Designing a nanobody against the J domain of DnaJ

The target was the J domain of the chaperone DnaJ from Thermoplasma volcanium: DYYKILGVDRNASEEDIKKAFRELAKKWHPDLHPDNKAEAEEKFKEISEAYEVLSDPEKRRIYDQTG

The starting binder was a nanobody: EVQLVESGGGVVQPGGSLRLSCAASGFTSRNYYDYWYRQAAGIERELIASIFKKDLTIYVDSVKGRFTISRDNSENTMYLQMNSLRAEDTGLYYCARIQFYRSPDNPGILEMVKYWGQGTLVTVSS

Here is the predicted structure of the unmutated complex.
């Protein structure tokens, strides 16, 4: 569930989605976490996939229809 | 085939400004994030600015308010505007791109690949 991955409500605004991604990207960027790089890379891919879909209104609409 | 080429580095006095450019070519995917890194002598390369989809930008504290990352998608070029330069900003500046893709053989797995430019030197000295 992309909404759960970003930690936002299903009716979050585009601004809320950007704000959530900003905080997660700061937290999980692999080059900012040398001690835990493998975990950070997996988290970063996860949040990036969610952001790709939810930040685009057309992709988000399709995602909401098909789950 | 894919290539990132930095330009715009040079020598500048403290308090001065420079604009770096990073030209991207050969990339076919539109699913990417762009970055600037810098490397001072004897120190590991440091991420300093990021630009994500929908022009979301993030900066490390040491450059926040002084540097601005931007891009021109029609020219496949990203920029770093550096203002109020300090001696500690001296170093090699690299652009980088993280590109995301899914292999046809494993479409359930998202992969990411990082590409680097060659670097452009910025020297801040009186």
């Amino acid at each position: 569930d992309y909404y759960k991955i970003l930690g936002v409500d299903r009716n979050a605004s585009e601004e809320d989605i950007k704000k959530a991604f900003r905080e997660l990207a700061k937290k999980w960027h692999p080059d900012l976490h040398p001690d835990n790089k493998a975990e950070a890379e997996e988290k970063f891919k996860e949040i990036s996939e969610a952001y790709e879909v939810l930040s685009d209104p057309e992709k988000r609409r399709i995602y909401d229809q098909t789950g | 085939e894919v290539q990132l080429v930095e330009s715009g580095g040079g020598v500048v006095q403290p308090g001065g400004s420079l604009r770096l450019s990073c030209a991207a070519s050969g990339f076919t995917s539109r699913n990417y994030y762009d970055y600037w890194y810098r490397q001072a002598a004897g120190i590991e390369r440091e991420l300093i600015a990021s630009i994500f989809k929908k022009d979301l930008t993030i900066y490390v504290d040491s450059v926040k308010g002084r540097f601005t990352i931007s891009r021109d998608n029609s020219e496949n070029t990203m920029y770093l505007q550096m203002n109020s330069l300090r001696a500690e900003d001296t170093g090699l500046y690299y652009c980088a791109r993280i590109q995301f893709y899914r292999s046809p053989d494993n479409p359930g797995i998202l992969e990411m690949v990082k590409y680097w430019g060659q670097g452009t030197l910025v020297t801040v000295s009186s």

The site combined a helical surface with the target's loop from H29 to L32. It offered aromatic side chains (F21, F44, Y51), basic ones (K18, R22, K26, K45) and acidic ones (D31, E41, E49, E52). The nanobody met it with all three binding loops, CDR1 to CDR3, and part of its framework. Residues are numbered sequentially along each chain, without an antibody scheme.

All structures and effects on binding came from computation rather than experiment. Each trial altered the template, meaning the best design so far, and was compared with it.

Trial 1 made the change M112→Q in CDR3, and computed binding went down. Methionine had lain against the target's E41, F44 and K45, whereas glutamine kept only K45. The binder's F100 also left F44 and its Y35 lost a hydrogen bond to H29, although its N31 gained contact with E52. A polar amide was probably a poor substitute for a nonpolar chain beside the F44 ring.

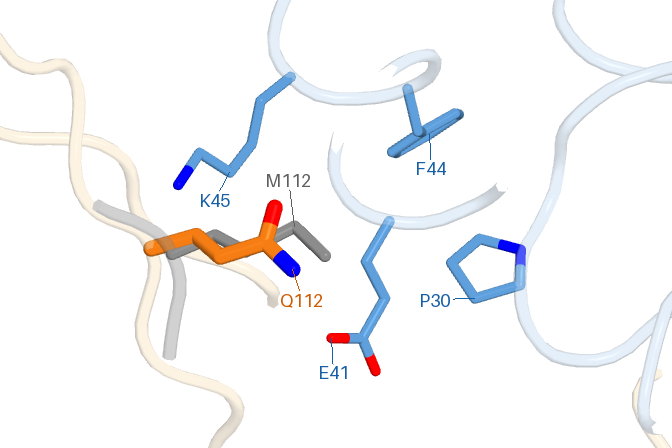
M112→Q near the target's E41, F44 and K45, with the old side chain gray, the new one orange and target residues blue. Each close-up shows one of several predicted models, with close polar atoms joined by dashes; a bond that most other predictions lack is treated as absent in the text.

In trial 2, K54→D in CDR2 ranked lower. Lysine had touched the target's S55 and made a backbone hydrogen bond to K18, while aspartate simply rested against K18. The binder's F52 gained contact with A25, but its K53 lost a backbone hydrogen bond to Y51. Placing an acid near a target lysine yielded no salt bridge here, and may have disturbed the loop's fit.

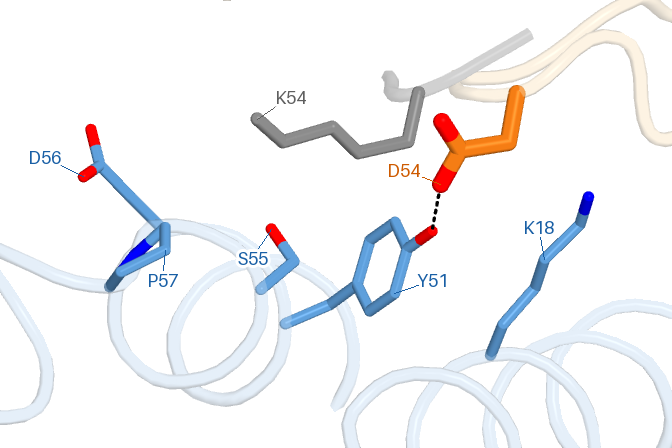
K54→D beside the target's K18, Y51 and S55.

With N31→F in CDR1, in trial 3, the modelled interaction got stronger. Asparagine had only grazed the target's E52. Phenylalanine spread across S48, E49 and E52, and the binder's F100 gained contact with K45. Even charged side chains have nonpolar carbon stems, and the ring probably helped by covering them. F31 was carried forward in the new template.

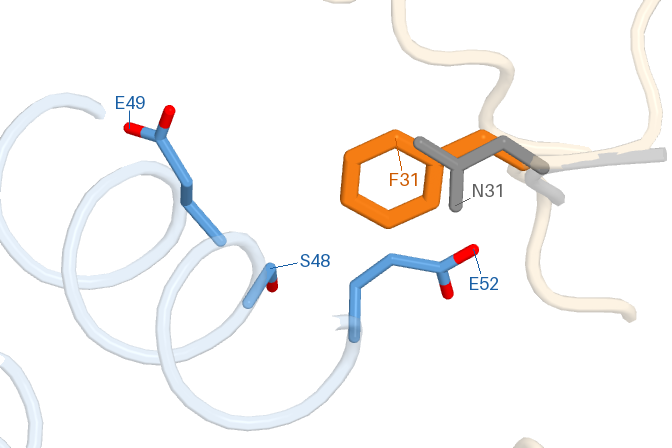
N31→F with the target's S48, E49 and E52.

Trial 4 tried F31→D, which was predicted to diminish binding. The ring's contacts with the target's S48, E49 and E52 disappeared, as did the contact between the binder's F100 and K45. The new carboxylate also sat close to that of E52, so repulsion probably added to the cost of lost packing.

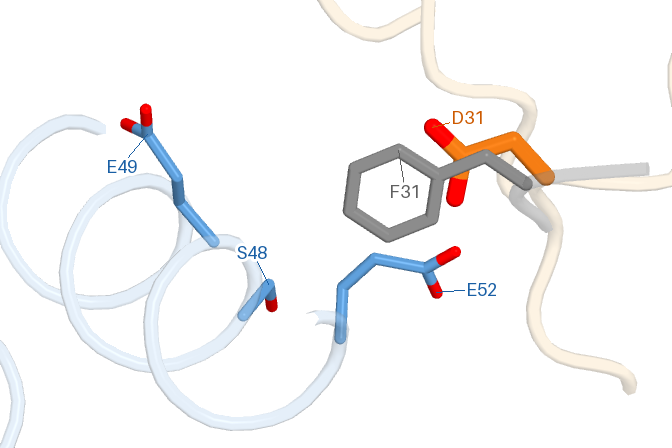
F31→D with the target's S48, E49 and E52.

Trial 5 paired F31→I with K114→Y in CDR3, and the design ranked lower. Isoleucine reached only the target's E52. Tyrosine gave up lysine's salt bridge to the target's D31 and scarcely met H29, P30 or D31. The binder's Y33 did gain a hydrogen bond to the backbone of S48. Both changes removed contacts, so neither could be blamed alone.

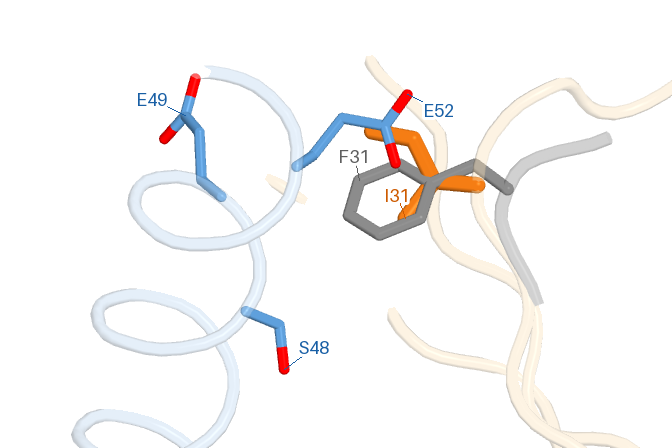
F31→I near the target's S48, E49 and E52.

Computed binding went down with F31→L in trial 6. Leucine held the target's E52 but lost S48 and E49, while the binder's K53 gained packing against E52. Being hydrophobic was apparently not enough at this position, where a broad, flat ring covered more of the helix than a branched chain.

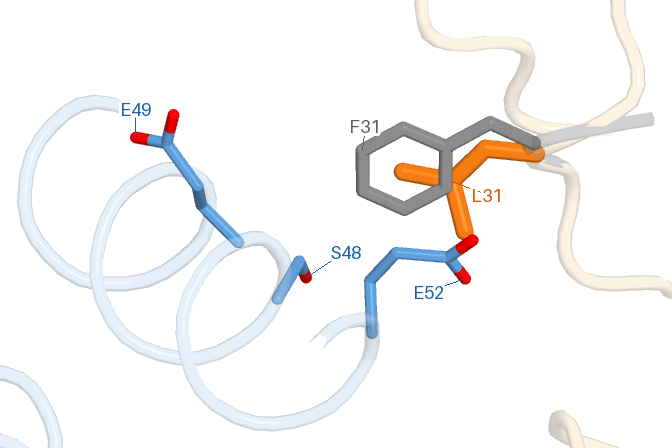
F31→L beside the target's S48, E49 and E52.

Trial 7, K54→G, left computed binding about the same, and the template kept its lysine. Glycine gave up contact with the target's S55 and formed a backbone hydrogen bond to K18. The lysine side chain thus seemed dispensable, suggesting that the earlier aspartate had brought a penalty of its own.

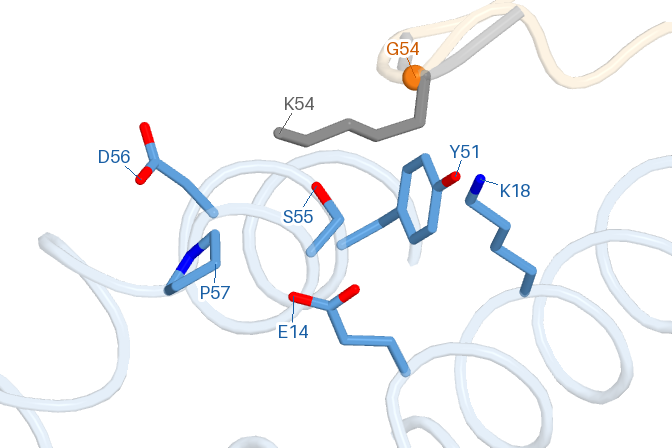
K54→G among the target's K18, Y51 and S55.

Trial 8 combined F52→Y in CDR2 with D105→G in CDR3, and the pair was predicted to boost binding. In the template, F52 had touched the target's F21; tyrosine reached F21, A25 and F44. Position 105 had no lasting contact with the target before or after. The binder's D55 gained a salt bridge to K18, while its K53 lost the backbone bond to Y51 and its K54 left S55. This trial could not separate wider packing at 52 from an indirect effect of glycine. Both changes entered the template.

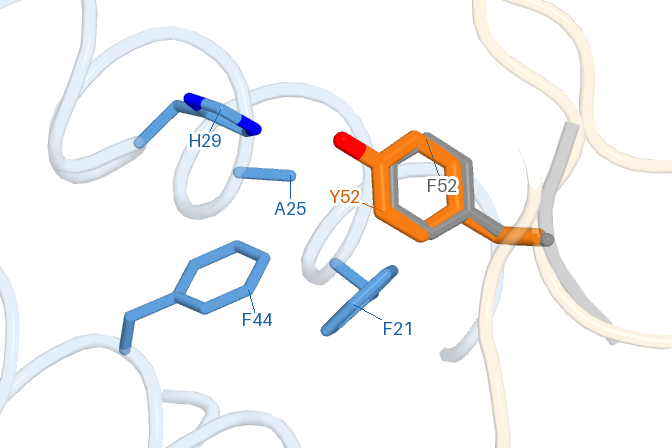
F52→Y with the target's F21, A25, H29 and F44.

In trial 9, Y33→V in CDR1 made the modelled interaction weaker. Tyrosine had nestled against the target's F21, F44 and S48 and hydrogen-bonded to S48, whereas valine made no consistent contact. Those losses were not necessarily the cause, since valine, which branches next to the backbone, might also have sat poorly in the binder itself.

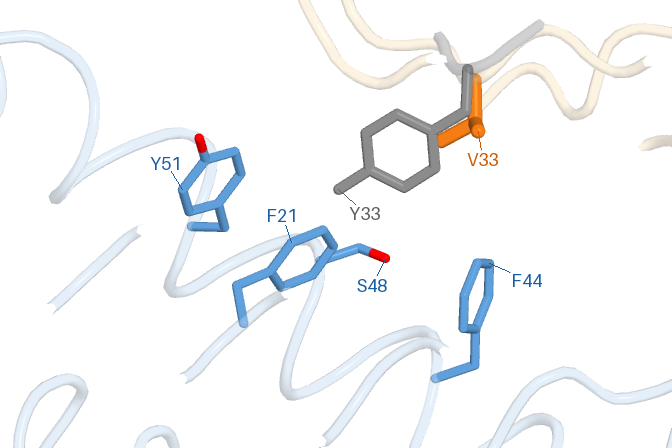
Y33→V near the target's F21, F44, S48 and Y51.

Trial 10 made Y33→N, and computed binding went up. Asparagine also surrendered tyrosine's packing and hydrogen bond, merely brushing the target's F44 and S48. Elsewhere, the binder gained contacts from F31 to E49 and from K54 to S55, and recovered the backbone bond from K53 to Y51. It lost those from Y52 to A25 and from D55 to K18. This exchange did not clearly explain the result, though a small polar residue may have let its neighbours settle in a way that valine did not. N33 joined the template.

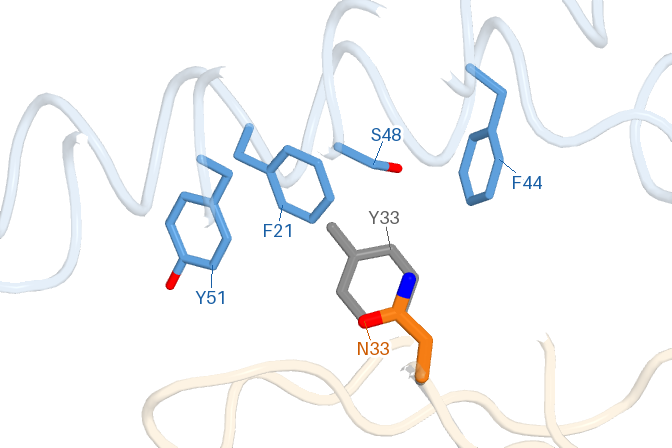
Y33→N near the target's F21, F44, S48 and Y51.

Trial 11 restored a starting residue with G105→D, and the design ranked far lower. Neither residue had a stable contact with the target, yet the nanobody shifted on the site. Direct contacts offered no explanation. Glycine can adopt backbone angles that are costly for other residues, so it may have allowed CDR3 a shape that suited this template's binding position.

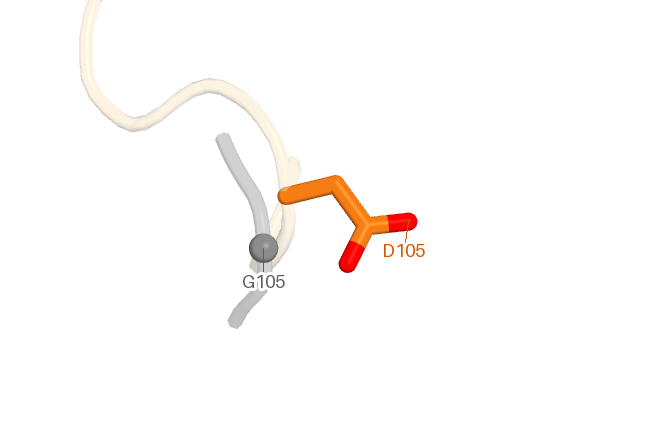
G105→D, with the old binder laid onto the new pose and no target residue near enough to draw.

The modelled interaction got much weaker with Y35→T in CDR1, in trial 12. Tyrosine had leaned on the target's H29, while threonine, in a displaced binder, only skimmed the target's K59. The binder's F31 came away from S48 and E49, and its framework residue L47 left L32. The reach of the aromatic ring to H29 probably helped to seat the whole nanobody.

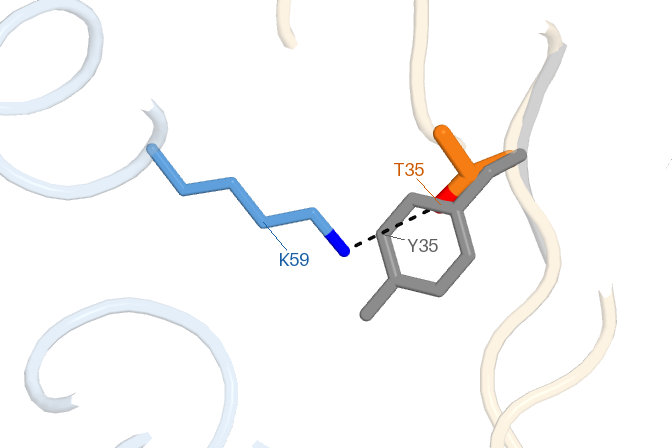
Y35→T and the target's K59, with the old binder laid onto the new pose.

Trial 13 introduced Y52→I, and computed binding went down sharply. Isoleucine preserved tyrosine's contact with the target's F21 and added Y51. The binder's D55 regained its salt bridge to K18, but its K53 lost the backbone bond to Y51 and its K54 left S55. The same three side effects had accompanied the gain in trial 8, so they hardly explained this drop. A flat ring may simply have fitted beside F21 better than a branched chain.

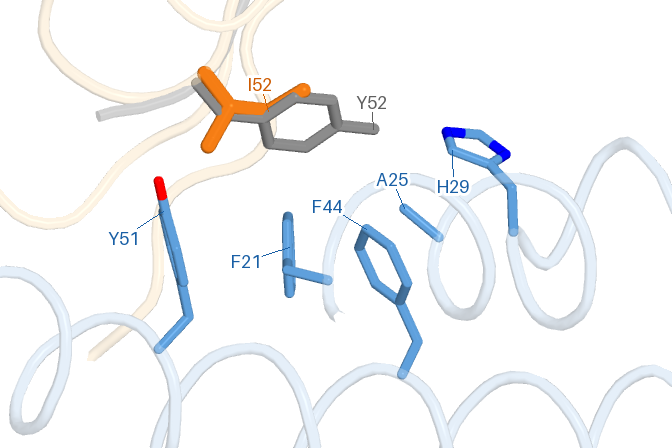
Y52→I among the target's F21, A25, F44 and Y51.

Trial 14 applied F31→L to the current template, and it ranked lower. As in trial 6, leucine retained the target's E52 and lost S48 and E49. The preference for phenylalanine had survived the changes at binder positions 33, 52 and 105, supporting the idea that the ring's local coverage mattered.

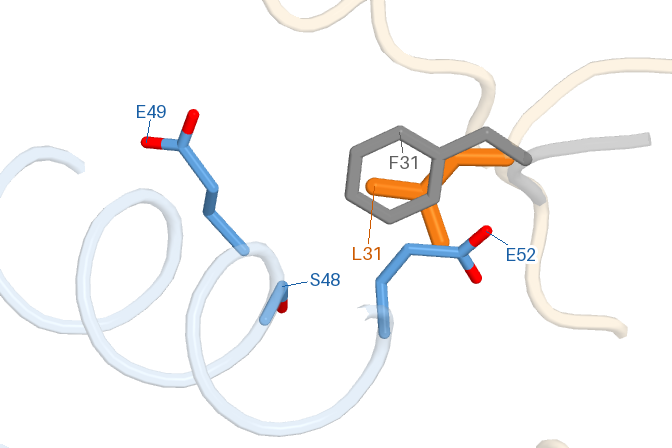
F31→L with the target's S48, E49 and E52.

In trial 15, the CDR3 changes F100→I and R102→Y were together predicted to diminish binding greatly. Phenylalanine had covered the target's F44, K45 and S48, of which isoleucine kept only S48. Arginine's salt bridge to E49 vanished, and the new tyrosine lay against the target's H29, P30 and F44, with the nanobody docked differently. Lost packing, lost charge pairing or both could have been responsible.

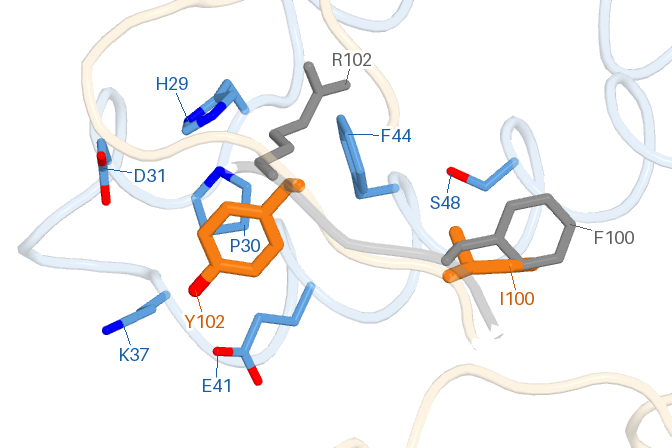
F100→I and R102→Y near the target's H29, P30, F44 and S48, with the old binder laid onto the new pose.

Trial 16 combined Y52→G with R102→Y, and the design ranked far lower. The template's Y52 had touched the target's F21, and its R102 had paired with E49. The variant could not be placed reliably on the target, so there were no new contacts to interpret. R102→Y was never tried alone, which left its share of the loss uncertain.

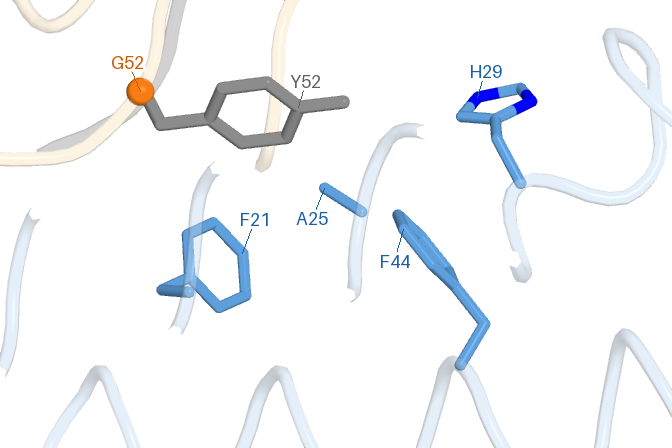
Y52→G near the target's F21, A25, H29 and F44, with the variant laid onto the earlier design's pose.

The best design overall was the template from trial 10, carrying N31→F, Y33→N, F52→Y and D105→G. It ranked far higher than the starting nanobody, and its interface was predicted with confidence.

Its sequence was: EVQLVESGGGVVQPGGSLRLSCAASGFTSRFYNDYWYRQAAGIERELIASIYKKDLTIYVDSVKGRFTISRDNSENTMYLQMNSLRAEDTGLYYCARIQFYRSPGNPGILEMVKYWGQGTLVTVSS

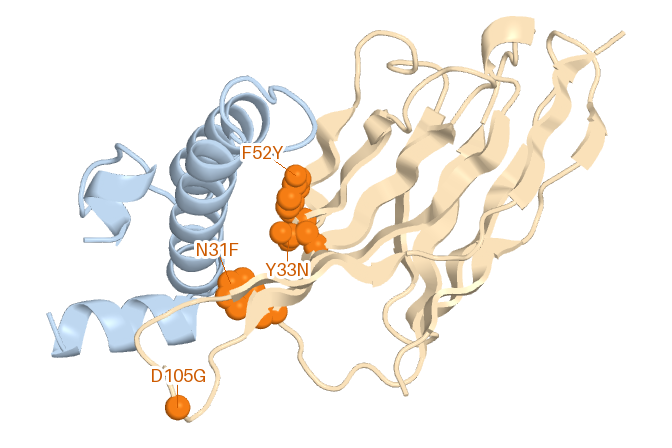
The whole final complex, with the target pale blue, the binder pale orange and side chains that differ from the start as orange spheres.

Against this target, the predictions favored aromatic side chains at three binder positions: F31 across the target's S48, E49 and E52, Y35 against H29, and Y52 against F21, although tyrosine's advantage over phenylalanine at 52 was never isolated. They also favored nonpolar methionine over glutamine at 112, beside the target's F44. The binder's F100 covered that same patch, and its R102 and K114 formed salt bridges with the target's E49 and D31. Keeping those three looked prudent, though each was changed only as part of a pair.

The rest of the modelled interface was largely untested. In the binder's framework, Y37 hydrogen-bonded to the target's D31 and L47 met H29 and L32. In CDR2, K53 engaged the target's Y51 and E52, while L56, T57 and I58 lay along the stretch from K18 to K26.

The predictions also favored two small residues with little or no target contact, asparagine at binder position 33 and glycine at 105, while position 54 accepted lysine or glycine. They argued against aspartate at 31, 54 or 105, against valine at 33, and against trading the rings at 31, 35 or 52 for smaller branched side chains.